# Tuning a nanobody against the phosphocarrier protein HPr

An arginine in the first strand of HPr sits where all three binding loops of the starting nanobody (VHH) meet. The target is a Bacillota HPr, a small phosphocarrier protein, and the sequence here may be one domain of it.

Target sequence: MKRYDFTITSDRGLHAQPVATLASIACKSASCVTLEYDGGEIDVSNAIRLMSACISYNDKVSLIVSGSDEDETMEKLKEIVTSQLL

Starting nanobody: AVQLQASGGGFVQPGGSLRLSCAASGFSISTYAMGWFRQAPGKEREFVSYISITGGITYYEDSVKGRFTISRDNSKNTVYLQMNSLRAEDTATYYCAAPQGYYDVDDPGGYAYWGQGTQVTVSS

Folding the sequences together gives this model.
């Protein structure tokens, strides 16, 4: 089980583009991917629920990945976080 | 200063139970995941249990799964480890810790803040 803690520094927050990309990665993986934030936890493969959380600039969030391909999956997710959310 | 204080250890017979507490001061645990580790004499520190920020995700070392339960109470700034069906091999000093950043939840190297330990001794 791998965990990545970060603060969103993009002015647009967790908007539709990064949500769609993260959900696609989670859906294609052999791992369970969860985003944890102040309001609870969300299955990242559920893009609609992820959008509805309204996660914004300066929010502290975490990605949690558990499964047979957790290392590869987390590295893909971190690339999206680094390029689009930070 | 950030401090974690583990307590509730003691001497217990095999099959017995103990409840450990880890009280935090100098910071709020409401934004941290928490872990329990243990170290027996002459052995490396090993992972016991993990609980996520919300408490919705827990993870256990295989040897304790089904016997130990981690929980948290953010209003008391405290994490608990309920240990049931204790065995002699559970004898160790138990430590609580808080991670930060990017880490495997079972790797002590991912934990930035450590408490003082509490001794658990299981012997007939």
């Amino acid at each position: 089980m791998k965990r990545y803690d970060f603060t969103i520094t993009s002015d647009r927050g967790l908007h539709a583009q990064p949500v769609a990309t993260l959900a696609s990665i989670a859906c294609k993986s052999a791992s369970c991917v969860t985003l944890e934030y102040d309001g609870g936890e969300i299955d990242v493969s559920n893009a609609i629920r992820l959008m509805s959380a309204c996660i914004s600039y300066n929010d502290k969030v975490s990605l949690i990945v558990s499964g047979s391909d957790e290392d590869e999956t987390m590295e893909k997710l971190k690339e999206i976080v680094t390029s689009q959310l930070l | 200063a950030v401090q974690l204080q583990a307590s509730g250890g003691g001497f217990v017979q095999p099959g017995g139970s103990l409840r450990l507490s880890c009280a935090a001061s100098g910071f709020s645990i409401s934004t941290y995941a928490m872990g329990w580790f243990r170290q027996a004499p002459g052995k490396e520190r090993e992972f016991v249990s993990y609980i996520s920020i919300t408490g919705g995700i827990t993870y256990y070392e295989d040897s304790v799964k089904g016997r130990f339960t981690i929980s948290r109470d953010n209003s008391k700034n405290t994490v608990y480890l309920q240990m049931n069906s204790l065995r002699a091999e559970d004898t160790a000093t138990y430590y609580c810790a808080a991670p930060q950043g990017y880490y495997d939840v079972d790797d002590p190297g991912g934990y930035a803040y450590w408490g003082q330990g509490t001794q658990v001794t299981v012997s007939s």

Numbering runs sequentially along each chain, with no antibody scheme, so that arginine is R3. All structures here are modelled, and every effect on binding is predicted from them rather than measured.

At the start, the nanobody's CDR3 pairs its backbone with target M1, R3 and D5, while CDR2 gathers around target E36. Each trial makes one or more swaps in the template, meaning the best design so far, and is compared with it.

## Trial 1: V105W

V105W, in CDR3, is disfavored by the calculation. The valine rests against target M1 and shares a backbone hydrogen bond with it. With tryptophan, no reliable pose emerges. The large ring may be hard to fit beside the target's N-terminus, and the template keeps valine.

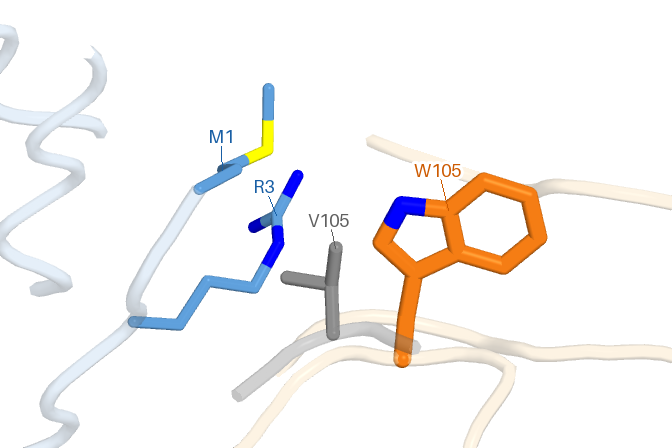
V105W beside target M1 and R3, with the old side chain in gray, the new one in orange and target residues in blue. Dashes in these pictures mark polar contacts in a single prediction; some don't hold up in repeat predictions, and the text doesn't count them.

## Trial 2: Y102L

The CDR3 swap Y102L is expected to hurt. Tyrosine lies against target K2, Y4, M74 and K78 and hydrogen-bonds to E75, linking the first strand to a helix. Leucine has no polar group for such a bond, which may matter, although its placement is too uncertain to tell. Tyrosine stays.

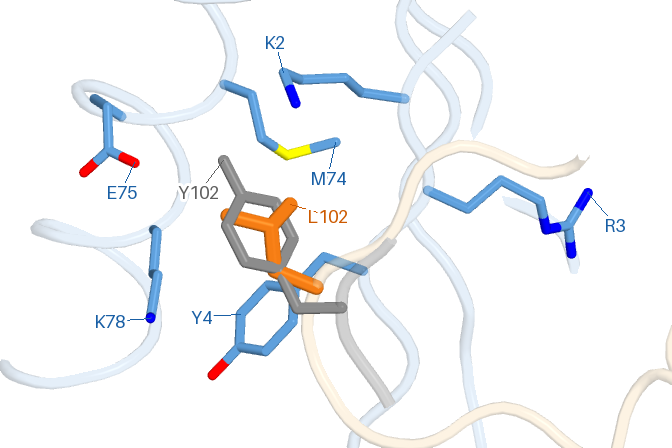
Y102L with target K2, R3, Y4, M74, E75 and K78.

## Trial 3: S52R

The calculation strongly disfavors S52R, in CDR2. Serine hydrogen-bonds to target E36. Arginine might seem a natural partner for a glutamate, but the variant has no dependable pose. Its length, or its charge near target R3, could be the problem, and the swap is dropped.

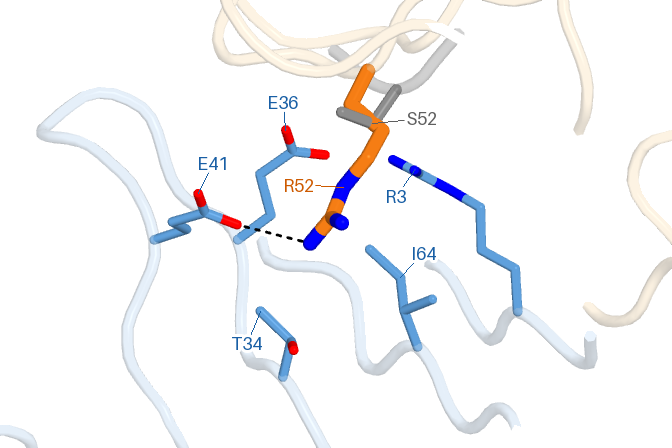
S52R with target R3, T34, E36, E41 and I64.

## Trial 4: S52Y

S52Y is expected to hurt badly. The serine that bonds to target E36 is again removed, and again the complex cannot be modelled with confidence. Since a charged and a neutral large residue both fare poorly, limited room is the simplest inference. The template keeps serine.

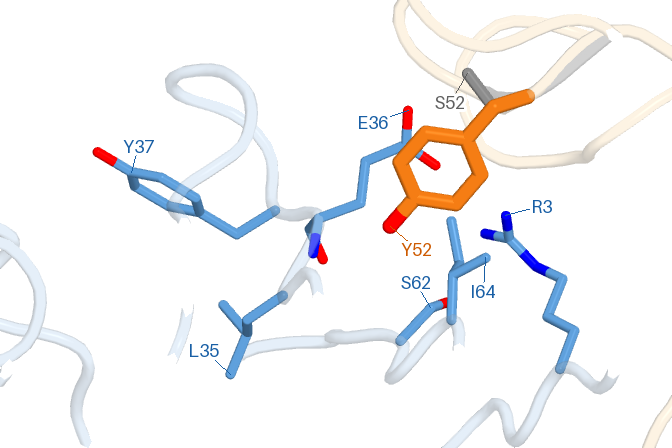
S52Y laid onto the earlier design's pose, with target R3, L35, E36, Y37, S62 and I64.

## Trial 5: Y102M

Back in CDR3, Y102M is disfavored. Methionine still touches target Y4, M74 and K78, but loses the K2 contact and the hydrogen bond to E75. Other contacts reshuffle, with binder T31 reaching target K60 and binder Y50 moving from target M1 toward R3. Hydrophobic contact alone seems insufficient at position 102, and the template is unchanged.

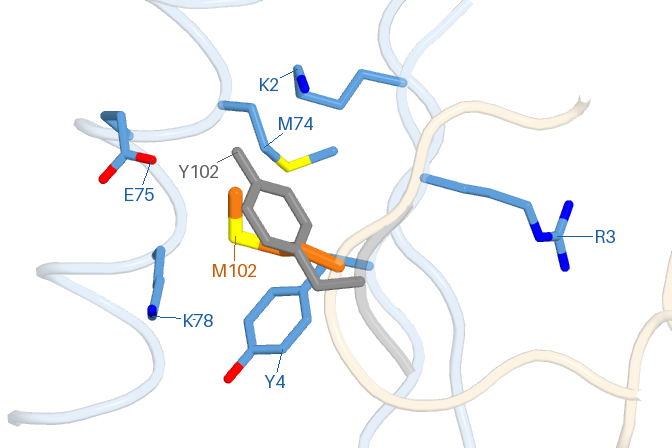
Y102M with target K2, R3, Y4, M74, E75 and K78.

## Trial 6: Y59W

Enlarging a CDR2 aromatic with Y59W is expected to hurt. Tyrosine leans on target M1, whereas the tryptophan variant yields no trustworthy arrangement, so there are no new contacts to explain the result. Tyrosine is retained.

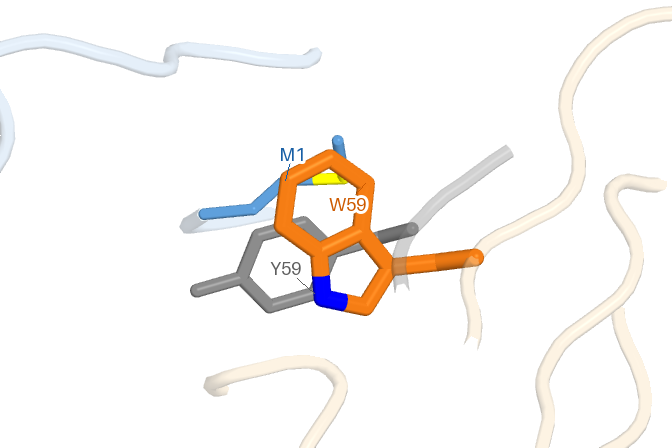
Y59W beside target M1.

## Trial 7: Y102T

Y102T, in CDR3, is favored by the calculation. Threonine gives up tyrosine's contacts with target Y4, M74 and E75, keeps K2, and hydrogen-bonds to K78.

The pose also shifts. Binder Y50 trades its packing against target M1 for R3, and binder T54 meets target Y37. Binder I53 moves from target R3 to K60 and loses its backbone hydrogen bond to E36. A plausible reading is that a short hydroxyl side chain lets the nanobody settle differently while keeping a polar link to the helix, which leucine and methionine cannot supply. This design becomes the template.

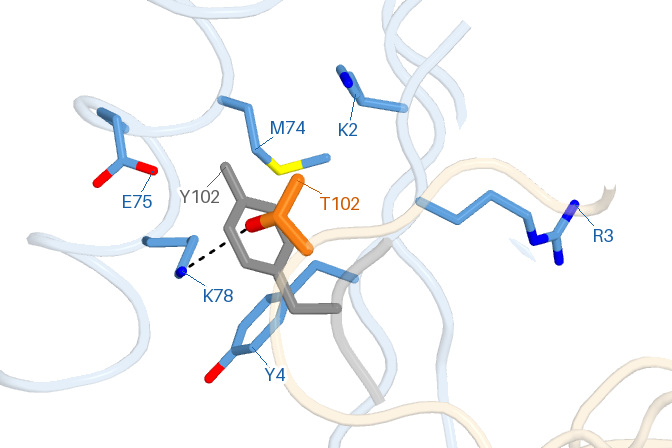
Y102T with target K2, R3, Y4, M74, E75 and K78.

## Trial 8: A33S, T54K and Y59W

Together, A33S in CDR1 and T54K and Y59W in CDR2 are strongly disfavored. In the template, A33 only grazes target D5, and Y59 is in marginal contact with target M1 and R3. Binder T54 hydrogen-bonds to target E36 and touches Y37. The variant cannot be placed reliably, and no single swap can be blamed, even though Y59W was disfavored on the earlier template. None is kept.

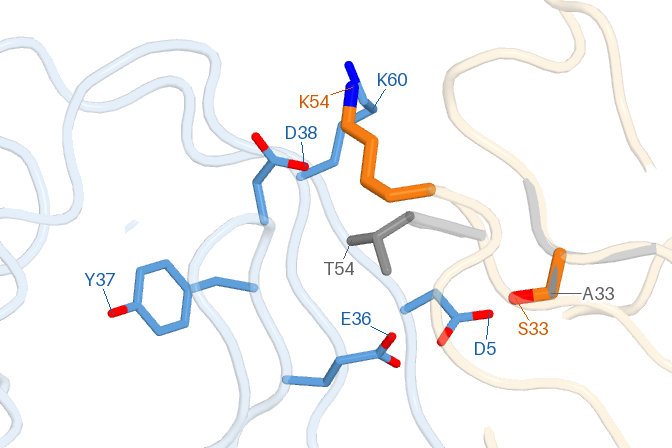
T54K and A33S laid onto the earlier design's pose, with target D5, E36, Y37, D38 and K60.

## Trial 9: T54H

On its own, T54H is expected to hurt considerably. Threonine's side-chain hydrogen bond to target E36 gives way to a backbone one. Histidine also touches E36, D38 and G40 and bonds to the backbone of Y37 and D38.

The pose shifts, returning binder Y50 to target M1 and binder I53 to target R3. Losing the hydroxyl and partly undoing the earlier rearrangement may outweigh the new contacts. The template keeps threonine.

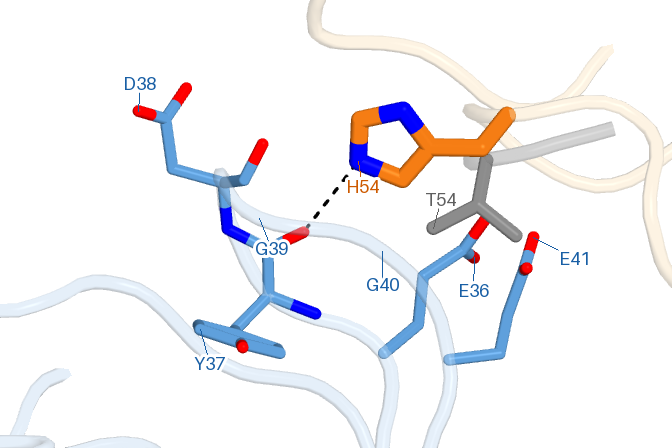
T54H with the old binder laid onto the new pose, showing target E36 through E41.

## Trial 10: I53L, T54S and G56Y

The calculation favors the CDR2 combination of I53L, T54S and G56Y. Leucine keeps the contact with target K60 and adds D5. Serine preserves the hydrogen bond to target E36 and the contact with Y37, and also reaches D38. Where glycine hardly met target E36, tyrosine now lies across E36, the D38–G40 loop and E41.

A loop rich in glycine exposes backbone that can suit a flat ring, but this trial cannot separate the contributions of the swaps. All three enter the template.

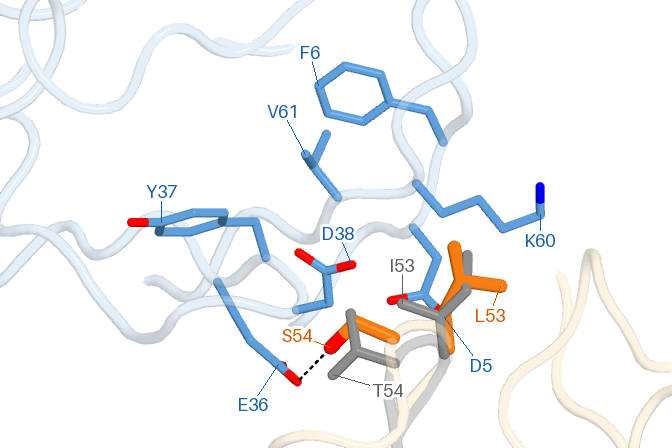
T54S and I53L with target D5, F6, E36, Y37, D38, K60 and V61.

## Trial 11: D104Y

D104Y, in CDR3, is expected to hurt. Aspartate forms a salt bridge with target K2, though it also sits near the like-charged E70. Tyrosine removes that repulsion, touches target M1 and K2, and hydrogen-bonds to E70 and D71.

However, the salt bridge is gone, binder T102 exchanges its hydrogen bond to target K78 for packing contacts, and binder Y56 leaves target G39. The polar links to the lysines appear to be worth more than their replacements. Aspartate stays.

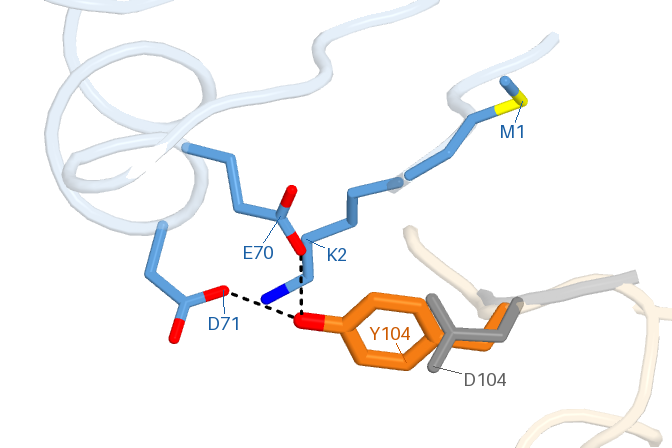
D104Y with target M1, K2, E70 and D71.

## Trial 12: Y103D

The neighboring swap Y103D is heavily disfavored. Tyrosine pairs its backbone with target R3, lies against R3 and D5, and hydrogen-bonds to D5. No credible pose is found with aspartate. It could in principle attract R3, but it removes the ring and probably brings a negative charge close to D5. The template keeps tyrosine.

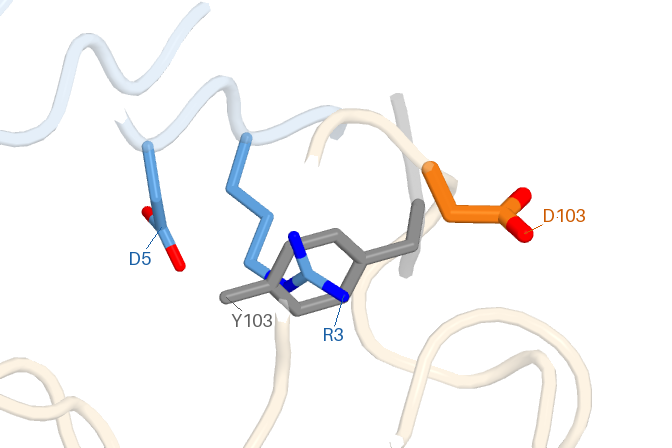
Y103D with target R3 and D5.

## Trial 13: S54H

In the revised CDR2, S54H is expected to hurt a great deal. Histidine touches target E36, Y37, D38 and K60 and bonds to the backbone of D38 and K60, but serine's hydrogen bond to E36 disappears. Binder Y56 also loses target E41 while gaining a bond to the D38 backbone.

Histidine has now fared poorly against both threonine and serine, suggesting that a small hydroxyl directed at E36 matters more than extra contact area. Serine remains.

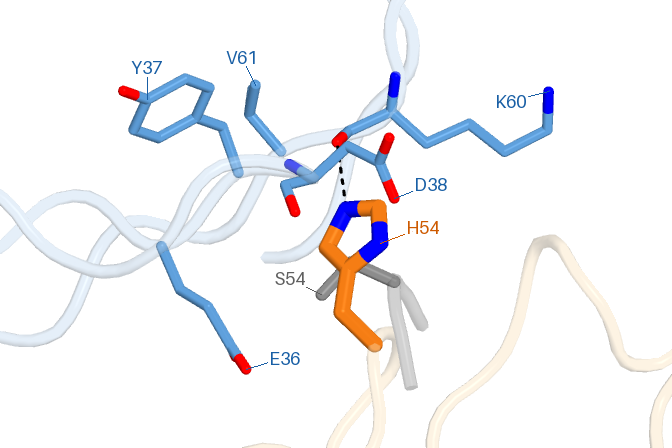
S54H with target E36, Y37, D38, K60 and V61.

## Trial 14: G101L

G101L, in CDR3, is strongly disfavored by the calculation. Glycine only brushes target R3 and Y4. Leucine makes fuller contact with Y4, but binder T102 loses its contact with target K2. A side chain here may disturb the shape of the loop, and the swap is not kept.

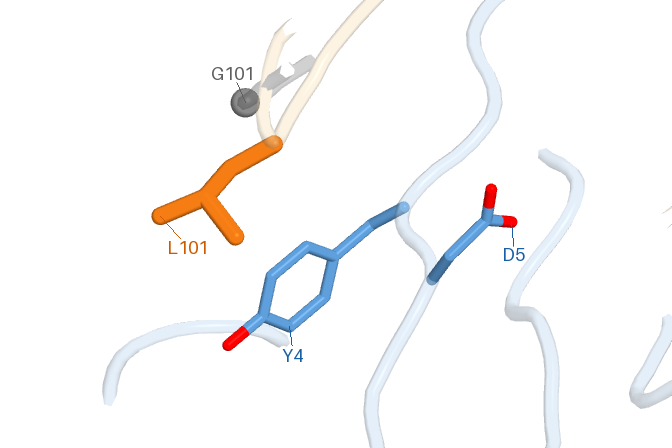
G101L with target Y4 and D5.

## Trial 15: G101S

The smaller swap G101S is also expected to hurt badly. Serine makes only glancing contact with target R3, Y4, D5 and K78. Over in CDR2, S54 loses its packing against target Y37 and D38, and Y56 loses target E36.

The local contacts explain little. Taken with leucine, the result suggests that the loop needs glycine's backbone freedom or small size, so glycine stays.

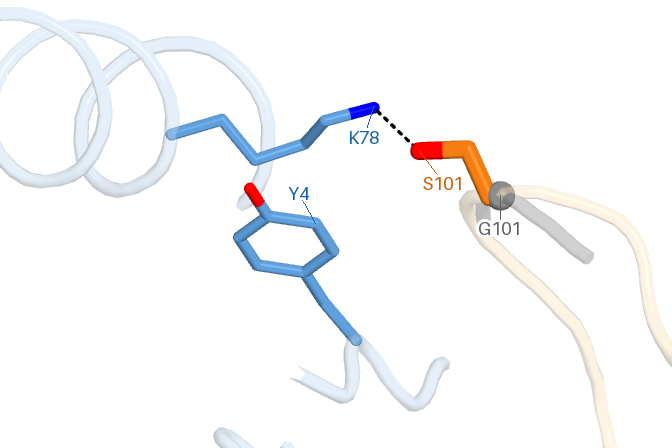
G101S with target Y4 and K78.

## Trial 16: T102Y

Restoring the starting residue with T102Y is sharply disfavored. Threonine touches target K2 and hydrogen-bonds to K78, whereas tyrosine now leaves the pose unresolved. It had a defined place in the starting complex, so the shifted pose and revised CDR2 may no longer accommodate it. Threonine is retained.

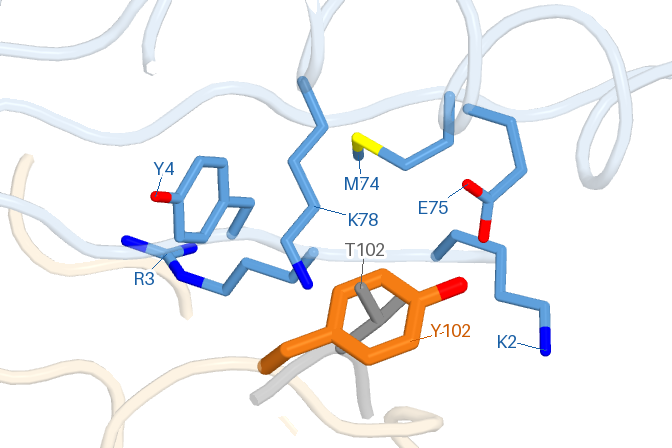
T102Y with target K2, R3, Y4, M74, E75 and K78.

## Trial 17: I57G

Removing a CDR2 side chain with I57G is expected to help. Isoleucine lies against target E36 and E41 and makes a backbone hydrogen bond to E36, while glycine scarcely reaches E36. In exchange, binder L53 gains contact with target F6, and binder Y59 hydrogen-bonds to target R3. Less bulk or more flexibility may let these neighbors settle closer. The swap joins the template.

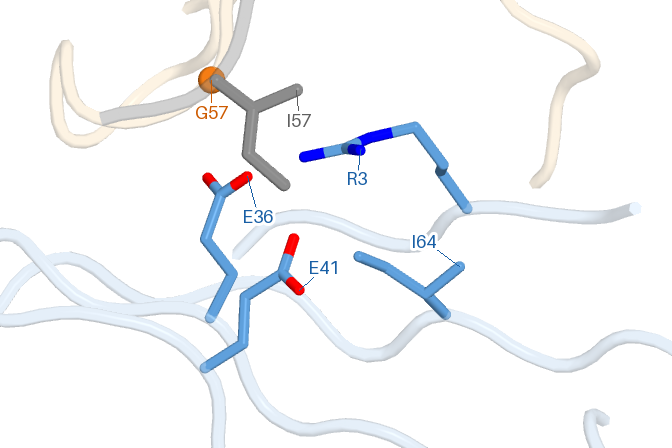
I57G with target R3, E36, E41 and I64.

## The resulting design

The best design overall carries I53L, T54S, G56Y, I57G and Y102T. The calculation strongly favors it over the start, and its interface is predicted with confidence.

Final sequence: AVQLQASGGGFVQPGGSLRLSCAASGFSISTYAMGWFRQAPGKEREFVSYISLSGYGTYYEDSVKGRFTISRDNSKNTVYLQMNSLRAEDTATYYCAAPQGTYDVDDPGGYAYWGQGTQVTVSS

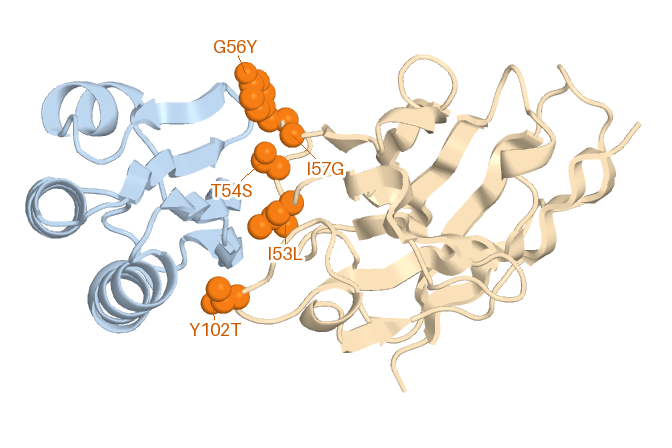
The whole final complex, with the target in pale blue, the binder in pale orange and side chains that differ from the start as orange spheres.

## What this target wants from a binder

Along the target's first strand, the predictions favor a tyrosine at binder position 103, pairing with the R3 backbone and covering R3 and D5. Binder Y50 and Y59 hydrogen-bond to the same arginine, with V105 alongside. The target's lysines are best served by polar partners: aspartate at 104 for K2, and threonine at 102 for K78.

Around target E36, the predictions favor small hydroxyl side chains at binder positions 52 and 54. Leucine at 53 and tyrosine at 56 extend the interface, although they were tested only together with serine at 54. Glycine is preferred at 57 and 101, despite making little contact.

The changes to avoid, by these calculations, are bulky residues at 52 and 54, larger residues in place of threonine at 102, tryptophan at 59 or 105, aspartate at 103, and a side chain at 101. Extra contacts are not expected to help when they cost a hydroxyl bond to target E36 or the salt bridge to target K2.